# Designing a minibinder against a Bacillota MutT/nudix family protein

An exposed tyrosine, on a helix beside a patch of glutamates, marked the binding site on this target, a MutT/nudix family protein from Bacillota. The starting design, a 67-residue minibinder, met the target with two helices: the first ran past the tyrosine to the target's N-terminal helix, and the second lay against several loops. All structures and binding outcomes here were predicted by computation, not measured.

Target sequence: MGYIMDLRKELPNPHRQLIMCSAGIIIIDKKGRVLLQKRTDNNKWGLPGGSLELGESFEEAAIREAYEEVGLKVKSLSLFNVYSGKECYNKYPNGDEIYNASSIFISNDYEGEVVLDGEESADAVFFNKIDIPPLEEVNPPDRIVIKDIIEKLNIEKYI

Starting binder sequence: PKTPKDLENNRWDRAAAERTEAKLRDVMEDLRDEGDPGSEAARWYREQIERHARKLARLLEKIAARQ

Folding the sequences together gives this model.
Amino acid sequence: MGYIMDLRKELPNPHRQLIMCSAGIIIIDKKGRVLLQKRTDNNKWGLPGGSLELGESFEEAAIREAYEEVGLKVKSLSLFNVYSGKECYNKYPNGDEIYNASSIFISNDYEGEVVLDGEESADAVFFNKIDIPPLEEVNPPDRIVIKDIIEKLNIEKYI
Amino acid sequence: PKTPKDLENNRWDRAAAERTEAKLRDVMEDLRDEGDPGSEAARWYREQIERHARKLARLLEKIAARQ
């Protein structure tokens, strides 16, 4: 849904900086591995996730994006952390600028096996923490989350 | 739908198809409003249109296969 795109058409400067809300999710398998997906738009690794639709909670967005991008139906989740501020800046090729305010969830309670949509996600892999790709290969908005996963996530809580 | 799982999956995929169609229409409008067909913005809009169109087609095929 293009809520932000629709709003921009009504603005005197349609490319002005805006705040966008999004949700993402850390999916952990029974071996304590973290699911990352390779984005088709930049070939960088990141978490499943995306922008909220109108009327959608952060939790609903995280669950919807997990199904749409990697085919998993998340049954329960909890909040991992919230990310906002200067490090969450992004500029699109059309000149649109945003500061993303993201809620990142975590879940080990889901159904199904990974099935890629093929259009937004080119690959999806469960990584051991020690095998997580270097930050240069990580989608820039996801880098701060990946750092927190490596430094702060207690995998044993989710096994 | 052949099974309860197929019915549930089609409900999710129909919702995704509706959102994808809306995104496709929005980007097509942006491309029409772009004055320079060779611009970086116009190229990016065409890429998004192609991605959304393929995603929509794939969703509709999956729904049809479960009917």
């Amino acid at each position: 849904m293009g809520y932000i795109m629709d709003l921009r058409k009504e603005l005197p400067n349609p490319h002005r900086q805006l705040i966008m809300c999004s949700a993402g999710i850390i999916i952990i398998d029974k071996k304590g591995r973290v699911l990352l997906q390779k984005r088709t738009d930049n070939n960088k690794w990141g978490l499943p996730g995306g922008s909220l639709e109108l009327g959608e909670s952060f939790e609903e967005a995280a669950i919807r994006e997990a199904y749409e991008e990697v085919g998993l139906k998340v049954k329960s989740l909890s909040l991992f952390n919230v990310y906002s501020g200067k490090e969450c800046y992004n500029k699109y090729p059309n000149g649109d600028e945003i500061y993303n305010a993201s809620s990142i969830f975590i879940s080990n309670d889901y159904e199904g096996e990974v099935v890629l949509d093929g259009e937004e996600s080119a690959d999806a892999v469960f990584f051991n923490k020690i095998d997580i790709p270097p930050l240069e290969e990580v989608n820039p908005p996801d880098r701060i989350v990946i750092k927190d996963i490596i430094e702060k996530l207690n995998i044993e809580k989710y096994i | 739908p052949k099974t309860p799982k197929d019915l549930e999956n089609n409900r999710w995929d129909r919702a995704a198809a509706e959102r994808t169609e809306a995104k496709l229409r929005d980007v097509m409008e942006d491309l029409r409003d772009e004055g320079d067909p060779g611009s970086e913005a116009a190229r990016w809009y065409r890429e998004q249109i192609e991605r959304h169109a393929r995603k929509l087609a794939r969703l509709l095929e999956k729904i049809a296969a479960r009917q």

Each trial made one mutation in the best design so far and was judged against that design. Only improvements were carried forward.

## The acidic patches and the Pro93 loop

Trial 1 made Arg19→Glu in the binder's first helix, where the arginine had packed against target Glu53 and formed a salt bridge with Glu68, close to the like charge of Arg64. Predicted binding was greatly reduced. The binder could no longer be placed reliably on the target, probably because a carboxylate facing two glutamates turned attraction into repulsion.

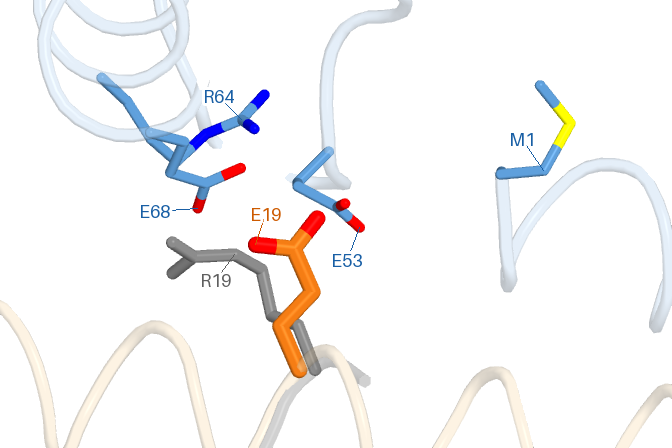
Binder Arg19→Glu, with the old side chain in gray, the new one in orange, and target Met1, Glu53, Arg64 and Glu68 in blue. Here and below, any dashes link polar atoms that lie close in one sampled model; the text follows the consensus of the predictions, so the two can differ.

In trial 2, Glu40→Asp shortened a residue of the binder's second helix that had rested on target Pro93. The mutation was predicted to be neutral. Aspartate only grazed the proline, while elsewhere binder Arg51 gained a salt bridge with target Asp41 and binder Lys55 packed against target Glu120. Either the proline contact mattered little or those gains offset its weakening.

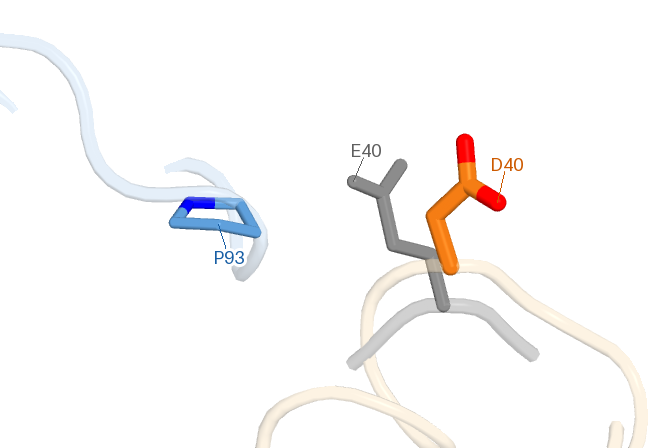
Binder Glu40→Asp beside target Pro93.

Trial 3 tested Arg54→Thr, also in the second helix, replacing an arginine that lay against target Glu119 and formed a salt bridge with it. Predicted binding was essentially unchanged. Threonine kept the packing without the charge pair, suggesting that this bridge contributed little.

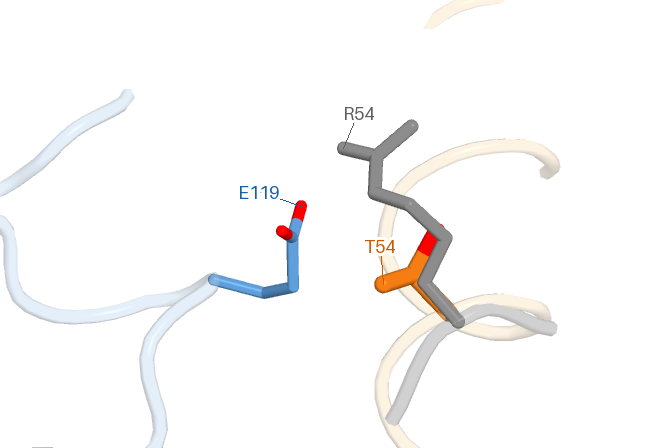
Binder Arg54→Thr beside target Glu119.

Trial 4, Arg54→Lys, gave the same partner of target Glu119 a different positive group. This was predicted to be tolerated. Lysine also touched the glutamate without bridging to it, consistent with an undemanding position. The starting sequence remained the best design so far.

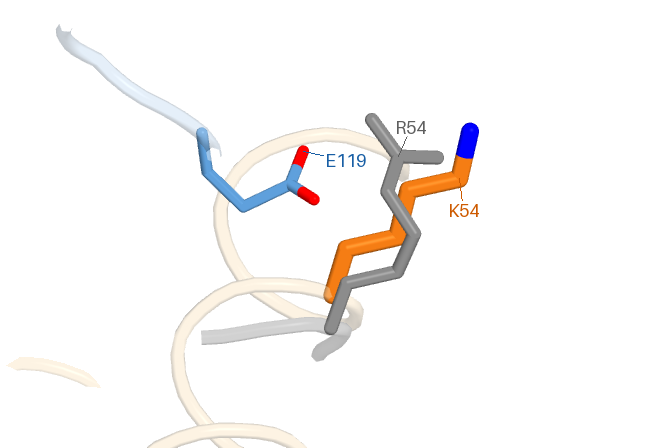
Binder Arg54→Lys beside target Glu119.

## Tyr67 and the loop from Asp117 to Glu120

Trial 5 made Trp12→Leu in the binder's first helix, where the indole had lain across target Ile63 and Tyr67. Predicted binding was improved, and Leu12 was carried forward. Leucine packed against Tyr67 alone, and binder Arg54 lost its salt bridge with target Glu119. These losses did not explain the gain, though a smaller hydrophobic side chain may have fitted the tyrosine more comfortably.

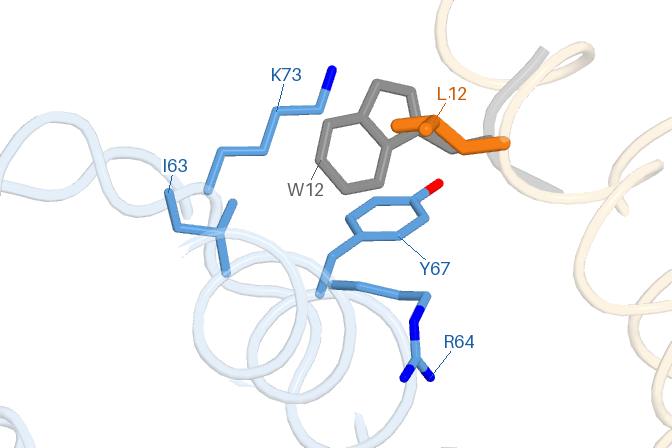
Binder Trp12→Leu among target Ile63, Arg64, Tyr67 and Lys73.

In trial 6, Arg58→Lys changed a second-helix residue that, in the Leu12 design, only brushed target Asp117 and Glu119. The mutation was predicted to be deleterious. Lysine nevertheless formed a hydrogen bond to the Asp117 backbone, so the contacts offered no clear reason for the decline.

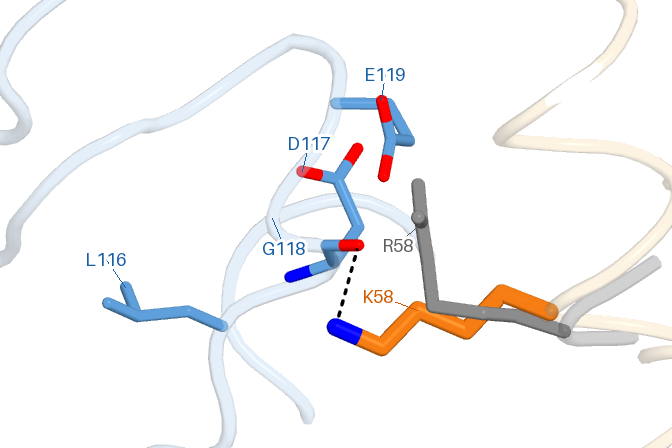
Binder Arg58→Lys near target Leu116, Asp117, Gly118 and Glu119.

Trial 7, Leu12→Lys, put a charge where the binder's leucine had rested on target Tyr67. Predicted binding was reduced. Lysine still lay against the ring, and the bridge from binder Arg54 to target Glu119 returned. A flexible, charged side chain was probably a poorer partner for the aromatic surface than leucine.

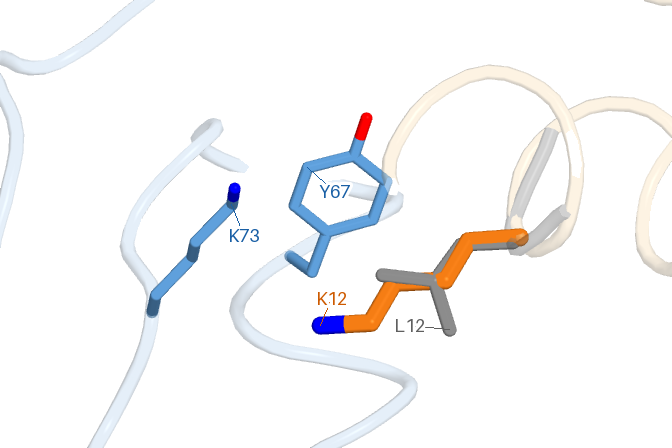
Binder Leu12→Lys with target Tyr67 and Lys73.

Trial 8 made Lys55→Gly in the second helix, removing a side chain then in light contact with target Glu68, Glu119 and Glu120. This was predicted to be severely damaging, and the model found no dependable arrangement of the complex. Lysine may have offset the negative charge of that cluster even without close contact, and glycine may also have destabilized the helix; the trial could not separate these effects.

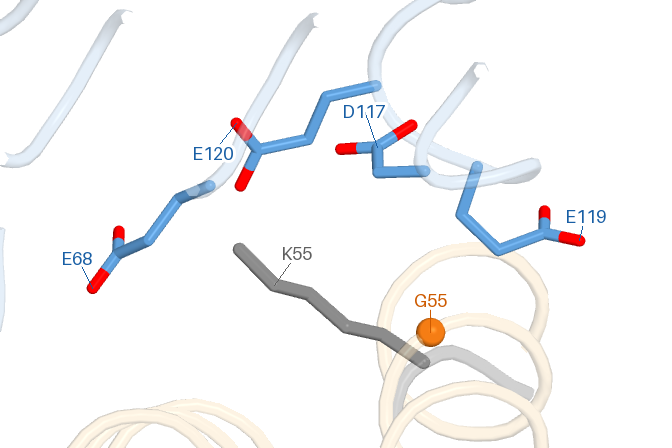
Binder Lys55→Gly facing target Glu68, Asp117, Glu119 and Glu120.

## The target's N-terminal helix and the surface around Lys73

In trial 9, Asp26→Tyr replaced a first-helix residue that touched target Met5 and Lys9, shared a backbone hydrogen bond with Lys9, and sat near the like charge of Asp6. The mutation was predicted to be advantageous, and Tyr26 joined Leu12 in the best design so far. Tyrosine packed against Met5, Asp6 and Lys9 and hydrogen-bonded to Asp6. It likely helped by exchanging repulsion for a polar bond while covering more of the target helix.

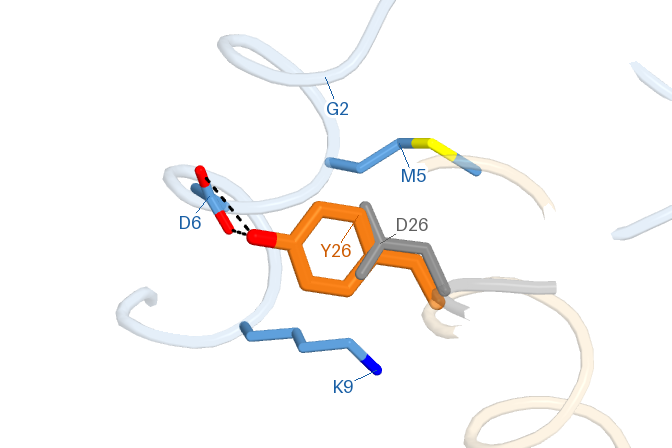
Binder Asp26→Tyr against target Gly2, Met5, Asp6 and Lys9.

Trial 10, Asn9→Gln, lengthened a first-helix amide that had packed against target Tyr67 and hydrogen-bonded to Lys73. Predicted binding was sharply reduced. Glutamine lost the hydrogen bond and scarcely met the tyrosine, suggesting that the extra methylene carried the amide out of position.

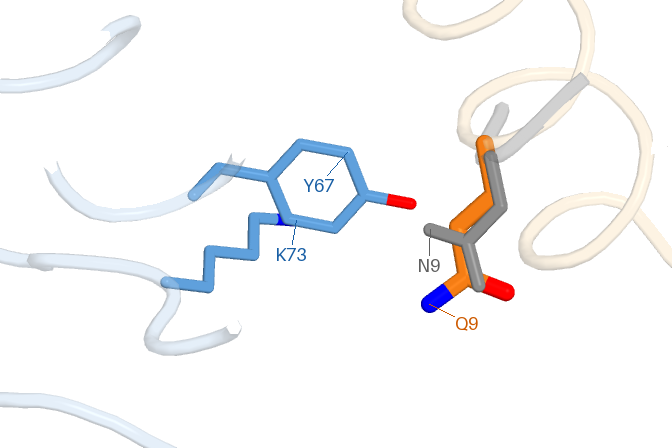
Binder Asn9→Gln with target Tyr67 and Lys73.

Trial 11 made Leu12→Val, shortening the binder's hydrophobic contact with target Tyr67. This was predicted to be strongly deleterious, and no reliable binding geometry emerged. Valine has less reach than leucine and its β-branch suits a helix less well, either of which could explain why being hydrophobic was not enough.

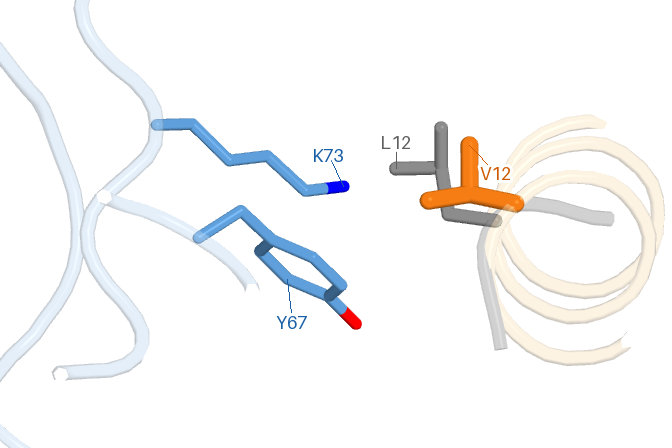
Binder Leu12→Val with target Tyr67 and Lys73.

In trial 12, Asp30→Ala removed a first-helix carboxylate that formed a salt bridge with target Lys9. Predicted binding was about unchanged, so Asp30 stayed. Alanine made no consistent contact with the target. Neighboring binder Glu29, which had also paired with Lys9 in the starting design, may have made this bridge dispensable.

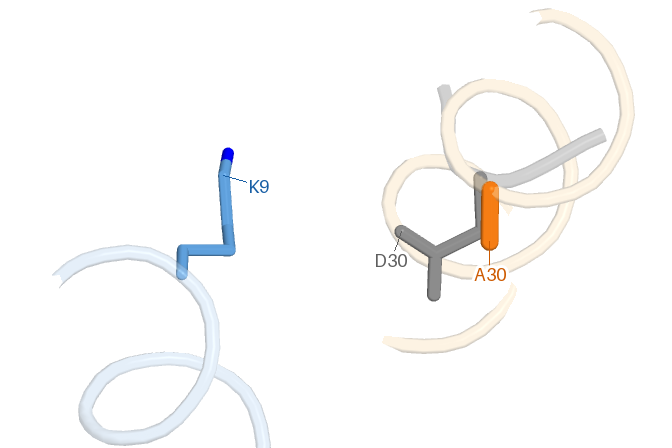
Binder Asp30→Ala beside target Lys9.

## The loop at Pro93 and Asn94

Trial 13, Glu40→Phe, placed an aromatic ring where the binder's glutamate had leaned on target Pro93. The mutation was predicted to be highly damaging. Phenylalanine packed against the proline too, leaving the loss unexplained by contacts. Since aspartate had been tolerated, the position may favor an acidic or less bulky residue.

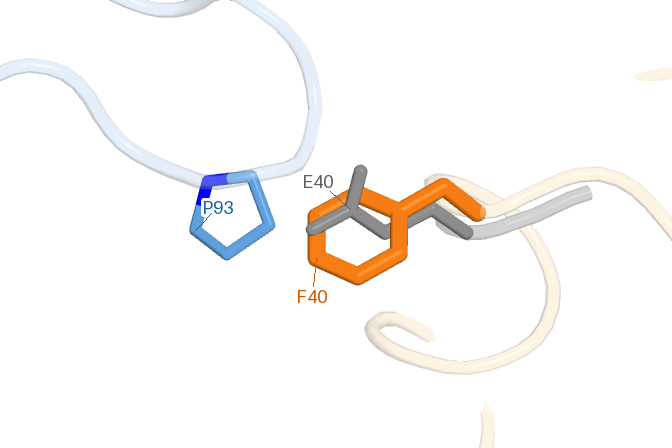
Binder Glu40→Phe beside target Pro93.

Trial 14 tested Tyr45→Thr in the second helix, where the tyrosine both packed against target Asn94 and hydrogen-bonded to it. Predicted binding was greatly reduced. Threonine hardly reached Asn94, and binder Glu40 and Ala41 lost their packing on target Pro93 and Asn94, respectively. The long aromatic side chain had apparently helped hold this stretch against the loop.

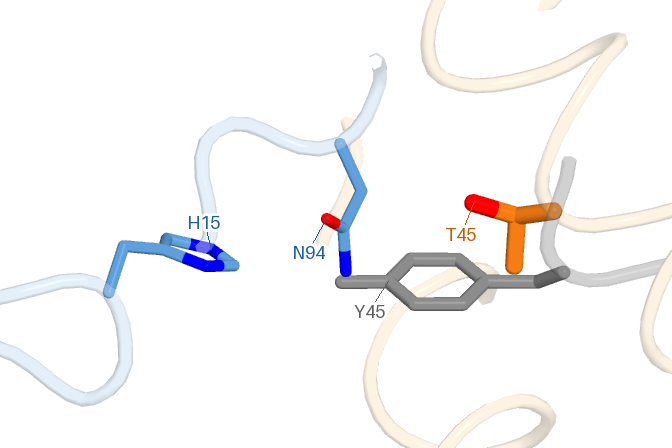
Binder Tyr45→Thr near target His15 and Asn94.

## The helix bearing Tyr67 and Glu68

In trial 15, Asp13→Ser altered a first-helix residue that lay against target Tyr67 and shared a hydrogen bond with it. This was predicted to be severely deleterious. Serine kept only a glancing contact, while binder Arg51 lost a hydrogen bond to target Thr40 and came near the like charge of target Arg39. Serine was probably too short to replace the carboxylate, and the more distant changes hinted that the binder had shifted.

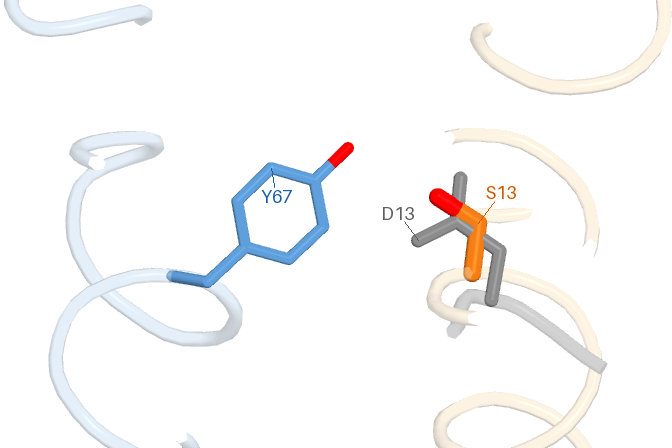
Binder Asp13→Ser beside target Tyr67.

Trial 16 made Ala16→His, one turn further along the binder's helix, where a methyl group had touched target Glu68. The mutation was predicted to be beneficial and was kept. Histidine also packed against Glu68, and binder Arg51 gained a hydrogen bond to the backbone of target Thr40. The larger, polar ring may have complemented the acidic surface better, although it showed no hydrogen bond or salt bridge of its own with the target.

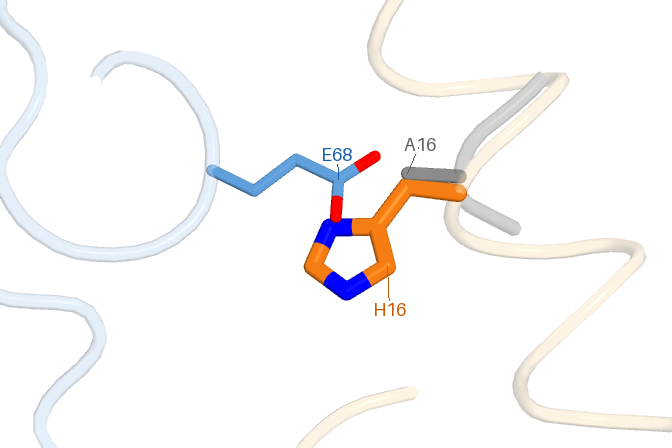
Binder Ala16→His beside target Glu68.

## The whole interface

The best design overall combined Trp12→Leu, Ala16→His and Asp26→Tyr. Its predicted binding was greatly improved over the start, and its interface was modelled with confidence.

Final binder sequence: PKTPKDLENNRLDRAHAERTEAKLRYVMEDLRDEGDPGSEAARWYREQIERHARKLARLLEKIAARQ

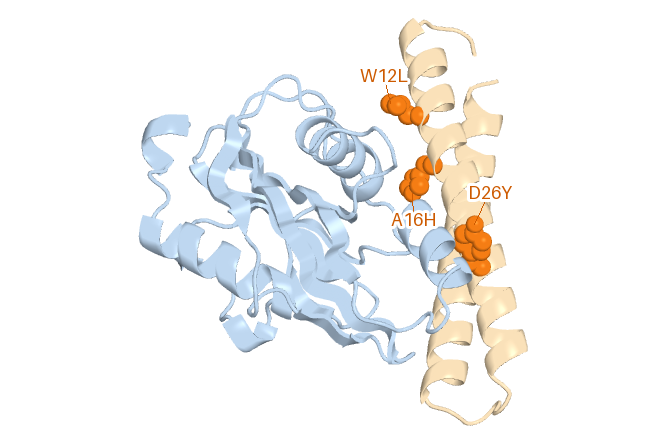
The final complex, with the target in pale blue, the binder in pale orange, and the mutated side chains Leu12, His16 and Tyr26 as orange spheres.

On the binder's first helix, the predictions favored a closely fitted group around target Tyr67: a short amide at position 9 that also bonded to target Lys73, leucine at 12, and a hydrogen-bonding carboxylate at 13. Further along, they favored histidine at 16 and arginine at 19 against target Glu68, and tyrosine at 26 in place of an acid beside target Asp6.

On the second helix, they favored Tyr45 reaching target Asn94 and Lys55 facing the target's acidic loop. Binder Trp44 and Arg51 also contacted target loops, but were never mutated. The salt bridges from binder positions 30 and 54 could each be lost with little predicted effect.

The predictions argued most strongly against a negative charge at binder position 19, glycine at 55, phenylalanine at 40, a longer amide at 9, and the short replacements Val12, Ser13 and Thr45. Lysine at 12 or 58 was also unfavorable. Around target Tyr67 especially, they favored exact length and shape, and similar chemistry alone did not preserve predicted binding.